Biochemist: The target is a DUF6950 family protein from Alphaproteobacteria, or possibly one domain of it: MHLDDYLDAASRRPWIYGGGHDGWQGHDCTLFLANWAHSFGRGDPGVYRGSYATKEEAVAIIERARGLVPLIMTALVNVGWRGRDGDPQDGDIGVVVCDGIDVGAIRRGRRWIIADEHQLAHLPGNLFIRTVWHP

The starting design is a 78-residue minibinder: ERERERQRRENEEYIKDMLEIYFGDDLLSYEMEQDGDTIRVIATSSRKDEDGELRRKEFIFKIDDAGIAMVTSVEPLN

This is the structural model for those sequences.
Amino acid sequence: MHLDDYLDAASRRPWIYGGGHDGWQGHDCTLFLANWAHSFGRGDPGVYRGSYATKEEAVAIIERARGLVPLIMTALVNVGWRGRDGDPQDGDIGVVVCDGIDVGAIRRGRRWIIADEHQLAHLPGNLFIRTVWHP
Amino acid sequence: ERERERQRRENEEYIKDMLEIYFGDDLLSYEMEQDGDTIRVIATSSRKDEDGELRRKEFIFKIDDAGIAMVTSVEPLN
């Protein structure tokens, strides 16, 4: 799927922690990333999809993994993504720092795109990068 | 004292596991040094840069108030 088509579709997706009963009725901040990676046809990196329903449960999953970096890393490696050795490219998934908080984002042009409860937000592309992954 | 040593071993095993996940089969070696609450890891990959040198990456971990190492950056050295 082309990145711009994915982002357009994702902008209309309902916010549901864990994605809902079957895991595909909506998205949250991490399933936004998982759905993009899944579109490459190498399997679903959203291993917790459908297994949680609240923000508190989502936070507990992240804390058990010791943060977003190891959580996203494990999920993406399992579907064939690799750590990028150069500058971010369109469609890359990264963990960046926004206002002192780790956020998972998709690279598009000179922006990092995140899903929040109300919309897709466009963050500056020069935020501090913890890690970047490419298909 | 025993709890501090157990937590240190758990952090080291966690870091080793994370490096193995990050690099997969490309991980050749790594060196780990702790200075206070900071753990610096230099990992060497079998992948090469444009000059033919093995790629190396620096991972920085900070130990939080509970003694748990948390990754704060991953940067290429070449």

Which part of the target matters here?

Structural biologist: The site includes helical residues A65, V69, P70, M73, T74 and V77, and strand residues R130, T131 and W133. Loops supply R66, R82 through G86, F128 and I129. All the structures and binding changes we discuss are computed predictions, not observations.

Biochemist: The first trial swaps M to A at position 18, in the binder's first helix, and K to R at position 57, in its third strand. What do the original residues touch?

Structural biologist: The starting design has no reliable placement on the target, so I can't say. The variant ranks worse. It has no dependable pose either, leaving no contacts to explain why.

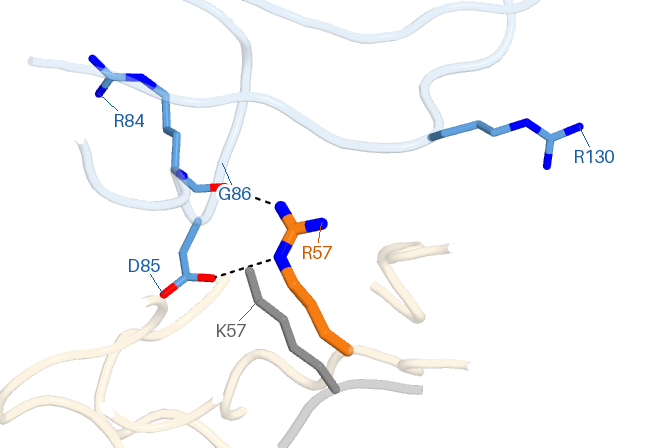
K to R at position 57 near target R84, D85, G86 and R130, with the old side chain gray, the new one orange and target residues blue. Here and below, any dashes link polar atoms that lie close in one sampled model; the text counts only contacts that most of the models share.

Biochemist: What about P to N at position 76, in the binder's fourth strand?

Structural biologist: The proline's partners are likewise unknown. The predicted effect is negative, and the placement stays uncertain. The starting design remains the current lead.

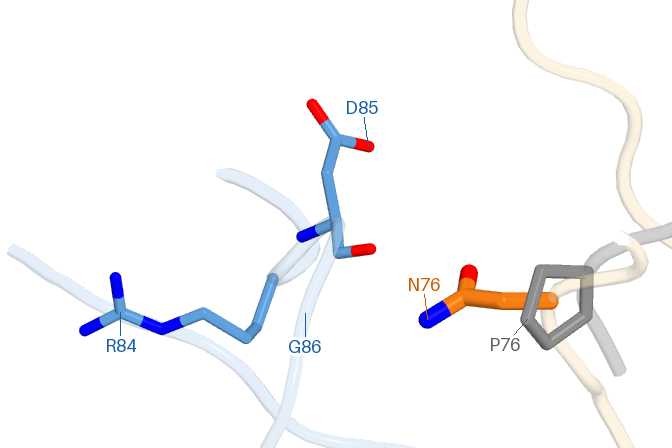
P to N at position 76, with target R84, D85 and G86.

Biochemist: And T to A at position 72, on that same strand?

Structural biologist: Again I have no starting contacts to offer. This ranks far better and becomes the current lead. A credible pose appears, with binder A72 against target R130. Threonine branches right next to the backbone, so removing that branch may let the strand approach the target.

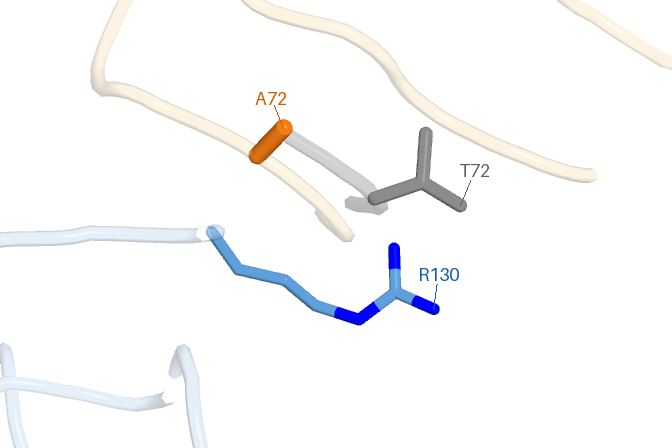
T to A at position 72, overlaid beside target R130.

Biochemist: With A72 in place, what does Y to W at position 14 do?

Structural biologist: Binder Y14, in the first helix, rests against target R66. The swap brings a large predicted loss, and the pose becomes uncertain. Either ring can lie against arginine, but the bulkier indole may not fit here.

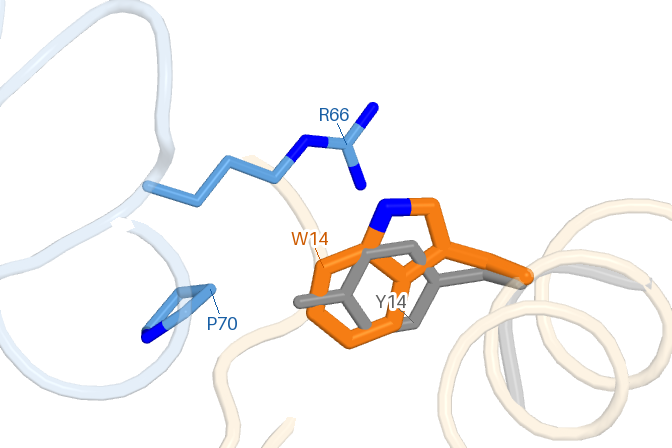
Y to W at position 14, overlaid near target R66 and P70.

Biochemist: How does M to F at position 18 fare?

Structural biologist: Binder M18 contacts target M73. The variant ranks far worse and cannot be placed reliably. In these surroundings, a rigid ring may be harder to accommodate than flexible methionine.

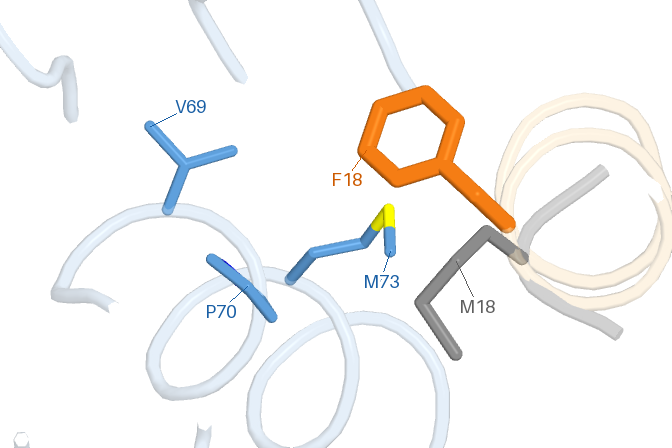
M to F at position 18, with target V69, P70 and M73.

Biochemist: Next is I to Q at position 68, in the fourth strand.

Structural biologist: Binder I68 makes a backbone hydrogen bond to target R66. There is a large predicted gain, so Q68 joins A72 in the current lead. Binder Q68 and M70 now pack against R66, and binder R55 forms a salt bridge with target D85. In exchange, binder I21, Y22 and M70 lose contact with target V77, W133 and V69, respectively. Polar glutamine probably suits the neighborhood of a charged arginine, though the benefit may come from the wider rearrangement.

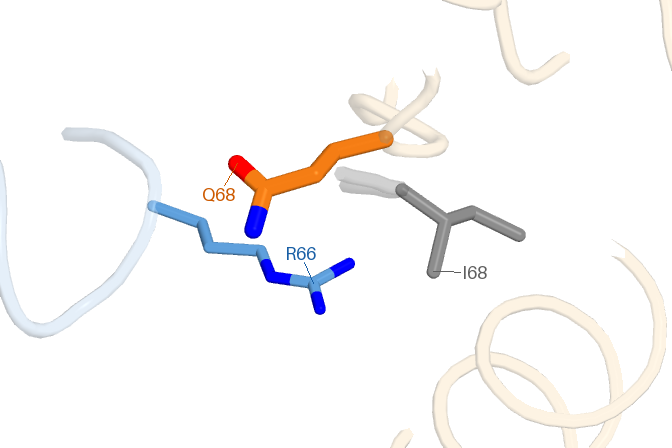
I to Q at position 68, beside target R66.

Biochemist: Back in the helix, what happens with I to E at position 21?

Structural biologist: Binder I21 lies against target M73. The predicted effect is strongly negative, with no trustworthy pose. Trading a hydrophobic contact for a charge seems costly when the rest of the helix is unchanged.

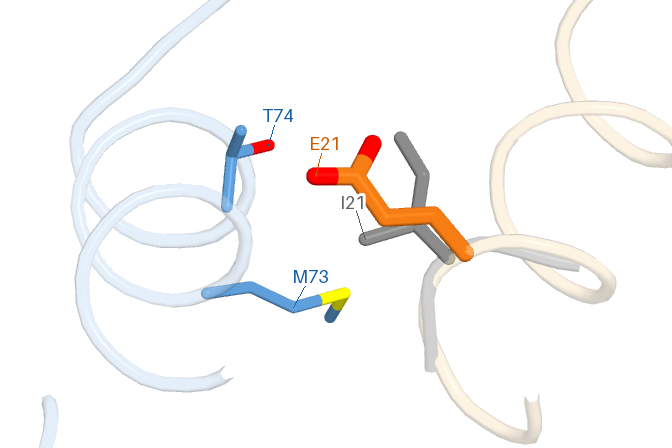
I to E at position 21, overlaid near target M73 and T74.

Biochemist: And A to L at position 69?

Structural biologist: Binder A69, in the fourth strand, has a backbone hydrogen bond to target R66. Leucine ranks far worse, and the placement is unresolved. A larger side chain could prevent the close approach that bond requires.

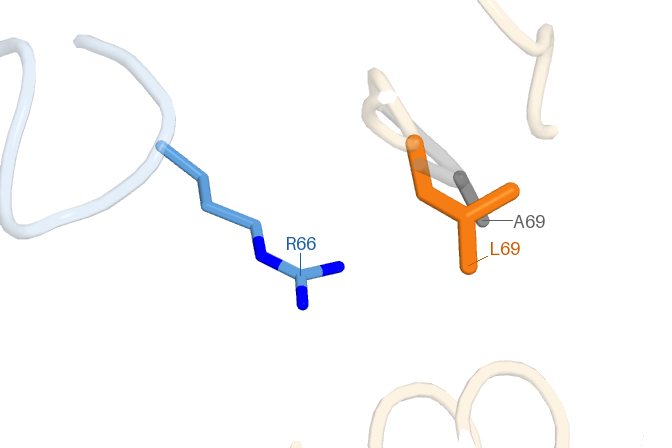
A to L at position 69, overlaid beside target R66.

Biochemist: What does A to Q at position 72 give?

Structural biologist: In the current lead, binder A72 makes a backbone hydrogen bond to target R130. The ranking is essentially unchanged, so alanine stays. Glutamine keeps that bond and adds its own hydrogen bond to R130, without evident benefit. Length appears tolerable here, which fits the idea that threonine's branching is the obstacle.

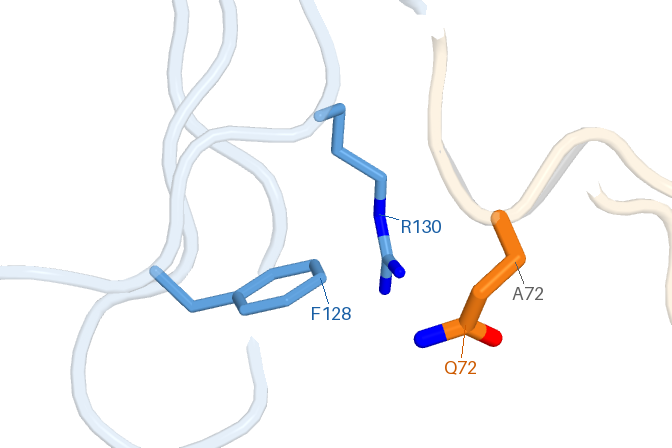
A to Q at position 72, with target F128 and R130.

Biochemist: The next trial combines Y to W at position 14 with I to E at position 21.

Structural biologist: Those binder residues touch target R66 and M73, respectively. The result is a large predicted loss, with no reliable pose. Each swap is unfavorable separately, and neither compensates for the other.

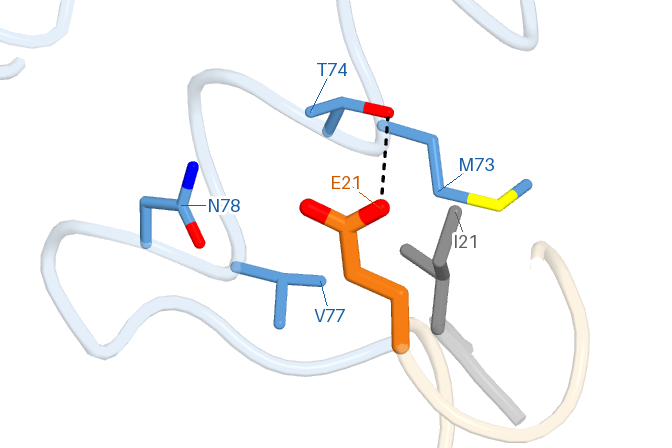
I to E at position 21, with target M73, T74, V77 and N78.

Biochemist: What about I to E at position 21 with P to N at position 76?

Structural biologist: Binder I21 meets target M73, while binder P76 sits against target D85. This pair ranks far worse and has no settled placement. The glutamate swap does that alone, so I can't separate out asparagine's share.

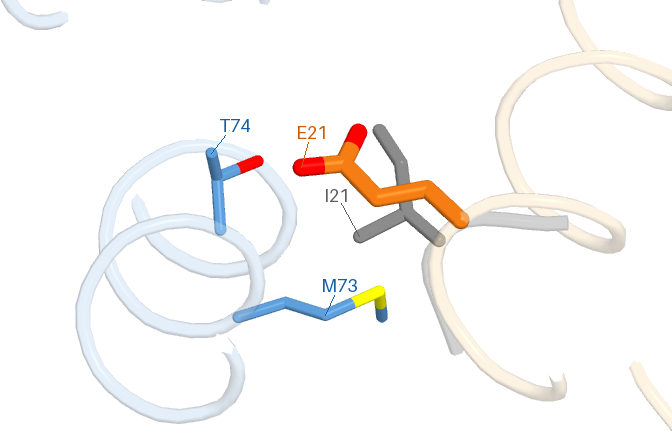
I to E at position 21, superimposed beside target M73 and T74.

Biochemist: And Y to R at position 14?

Structural biologist: The tyrosine packs against target R66. The predicted effect is strongly negative, and the pose is again uncertain. A positive charge beside R66 may be repelled. Together with the tryptophan result, this suggests a preference for an uncharged ring of tyrosine's size.

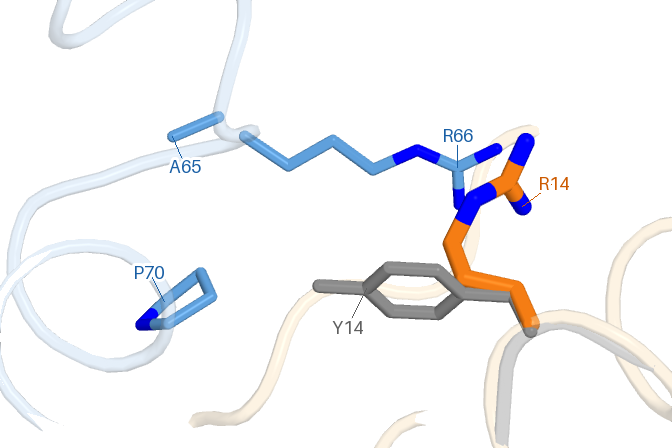
Y to R at position 14, overlaid near target A65, R66 and P70.

Biochemist: How does I to R at position 21 compare?

Structural biologist: It replaces the isoleucine touching target M73, and ranks far worse. The binder shifts, with R21 against target V77 and hydrogen-bonded to N78. Binder Y22 gains a backbone hydrogen bond with target G83, and binder V71 and V74 reach M73. However, binder Y14 and Q68 leave target R66, and binder R55 loses its salt bridge to target D85. The new contacts apparently don't make up for those lost.

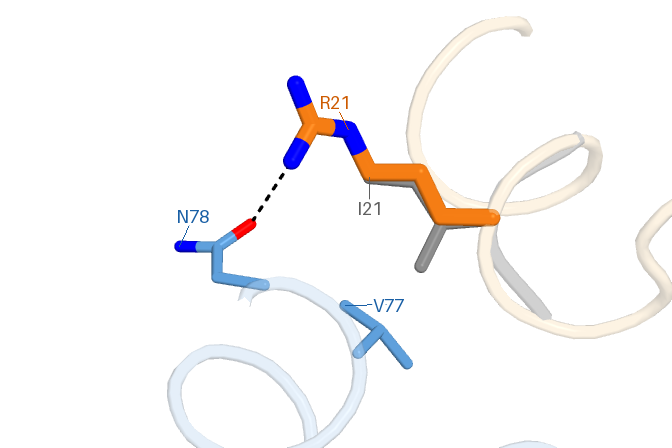
I to R at position 21, overlaid near target V77 and N78.

Biochemist: What about M to F at position 18 with I to E at position 21?

Structural biologist: Binder M18 touches target P70 and M73 at this point, and binder I21 touches M73. The pair ranks better, and both swaps enter the current lead. F18 packs against target V69 and M73. E21 lies along target M73, T74 and V77, hydrogen-bonding to T74, while binder K57 gains contact with target D85.

Since E21 without F18 is a large predicted loss, the ring may supply hydrophobic packing that lets glutamate settle beside the threonine hydroxyl. The earlier trial of F18 alone lacks Q68, though, so phenylalanine's change of fortune could depend on E21, Q68 or both.

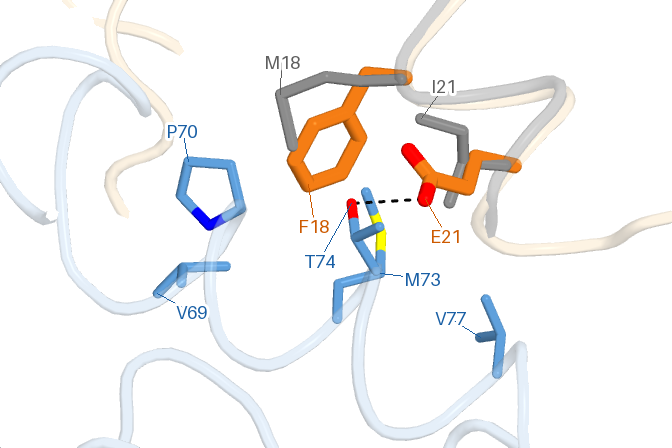
M to F at position 18 and I to E at position 21, with target V69, P70, M73, T74 and V77.

Biochemist: In a binder loop, there's R to N at position 47.

Structural biologist: R47 only grazes target R82 and D85. The swap produces a large predicted loss. N47 has no persistent target contact, and binder E21 and P76 lose their packing against target V77 and D85, respectively. Arginine's charge might help near D85, but such marginal contacts don't explain the size of the effect.

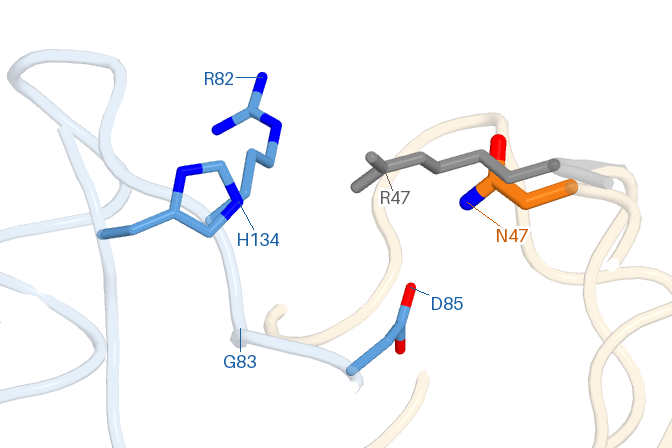
R to N at position 47, with target R82, G83, D85 and H134.

Biochemist: How about F to I at position 18 plus V to H at position 74?

Structural biologist: Binder F18 contacts target V69 and M73. Binder V74, in the fourth strand, hydrogen-bonds backbone to backbone with target R130 and touches T131. The variant ranks far worse, without a credible pose. Isoleucine may fill the ring's space poorly, or histidine may disturb the strand pairing; this trial can't distinguish them.

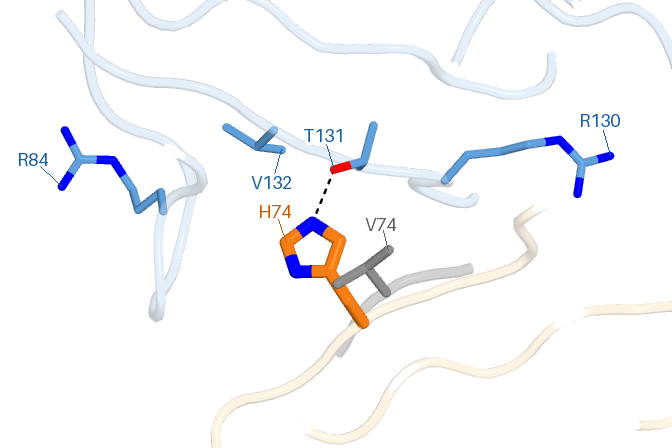
V to H at position 74, with target R84, R130, T131 and V132.

Biochemist: And R to Y at position 55 with S to D at position 73?

Structural biologist: Binder R55, in a loop, forms the salt bridge to target D85, and binder S73, in the fourth strand, touches target F128. The predicted effect is strongly negative. Both new residues keep those neighbors, but the salt bridge disappears. Binder K57 and P76 also lose their packing against D85, and binder Y22 leaves target G83. Losing the charge pair could be responsible, as could placing a carboxylate against an aromatic ring.

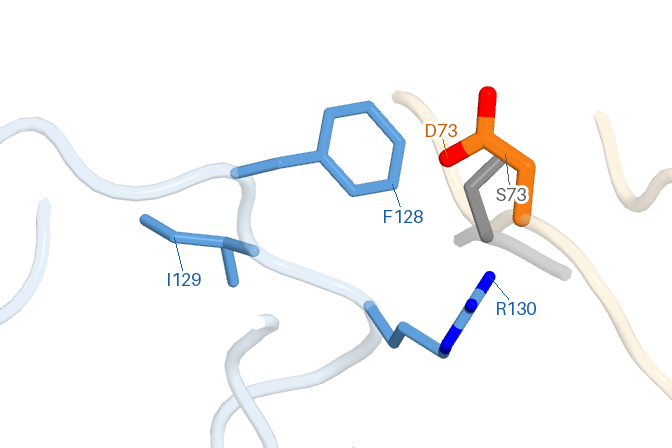
S to D at position 73, with target F128, I129 and R130.

Biochemist: What comes of Y to F at position 22 with Q to T at position 68?

Structural biologist: Binder Y22, in the first helix, contacts target M73 and G83, and binder Q68 contacts target R66. This is a large predicted loss, and the binder has no dependable placement. Threonine restores branching like that of the original isoleucine, while phenylalanine removes a hydroxyl. Either might matter, and neither swap is kept.

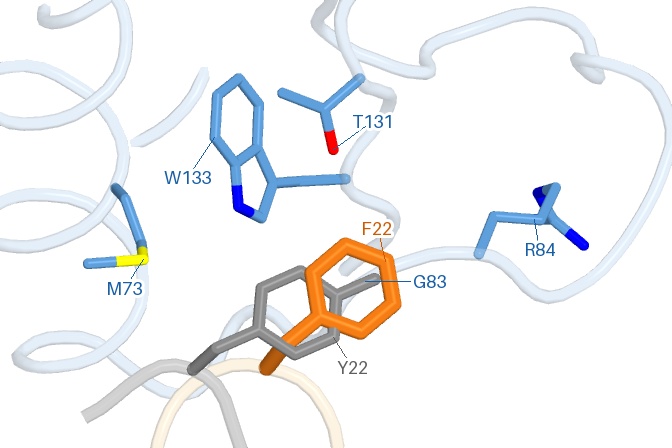
Y to F at position 22, with target M73, G83, R84, T131 and W133.

Biochemist: Which design is best overall?

Structural biologist: The one carrying F18, E21, Q68 and A72. It ranks far better than the start and has a confidently predicted interface: ERERERQRRENEEYIKDFLEEYFGDDLLSYEMEQDGDTIRVIATSSRKDEDGELRRKEFIFKIDDAGQAMVASVEPLN

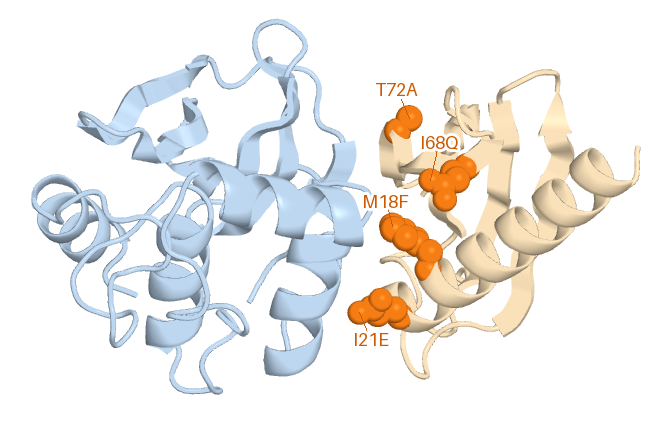
The whole final complex, with the target pale blue, the binder pale orange and side chains that differ from the start as orange spheres.

Biochemist: So what does this target want from a binder?

Structural biologist: The predictions favor a helix and a strand working together. On the binder's helix, they favor tyrosine at 14 against target R66, phenylalanine at 18 over target V69 and M73, and glutamate at 21 reaching target T74. Those last two are favored only as a pair in these trials. Binder Y22 adds packing against target M73 and G83.

Along the strand, they favor glutamine at 68 and a small alanine at 69 beside target R66. Position 72 accepts alanine or glutamine, and its backbone and that of V74 bond to target R130. Binder M70, V71 and S73 add contacts with target R66, V69 and F128, respectively. Around target D85, the modelled interface uses positive charges at binder positions 55 and 57, supported by P76, and favors keeping R47 nearby.

The predictions argue against tryptophan or arginine at 14, arginine at 21, leucine at 69 and threonine at 72. They also warn against judging a swap in only one setting, since a side chain disfavored alone can be favored once its neighbors change.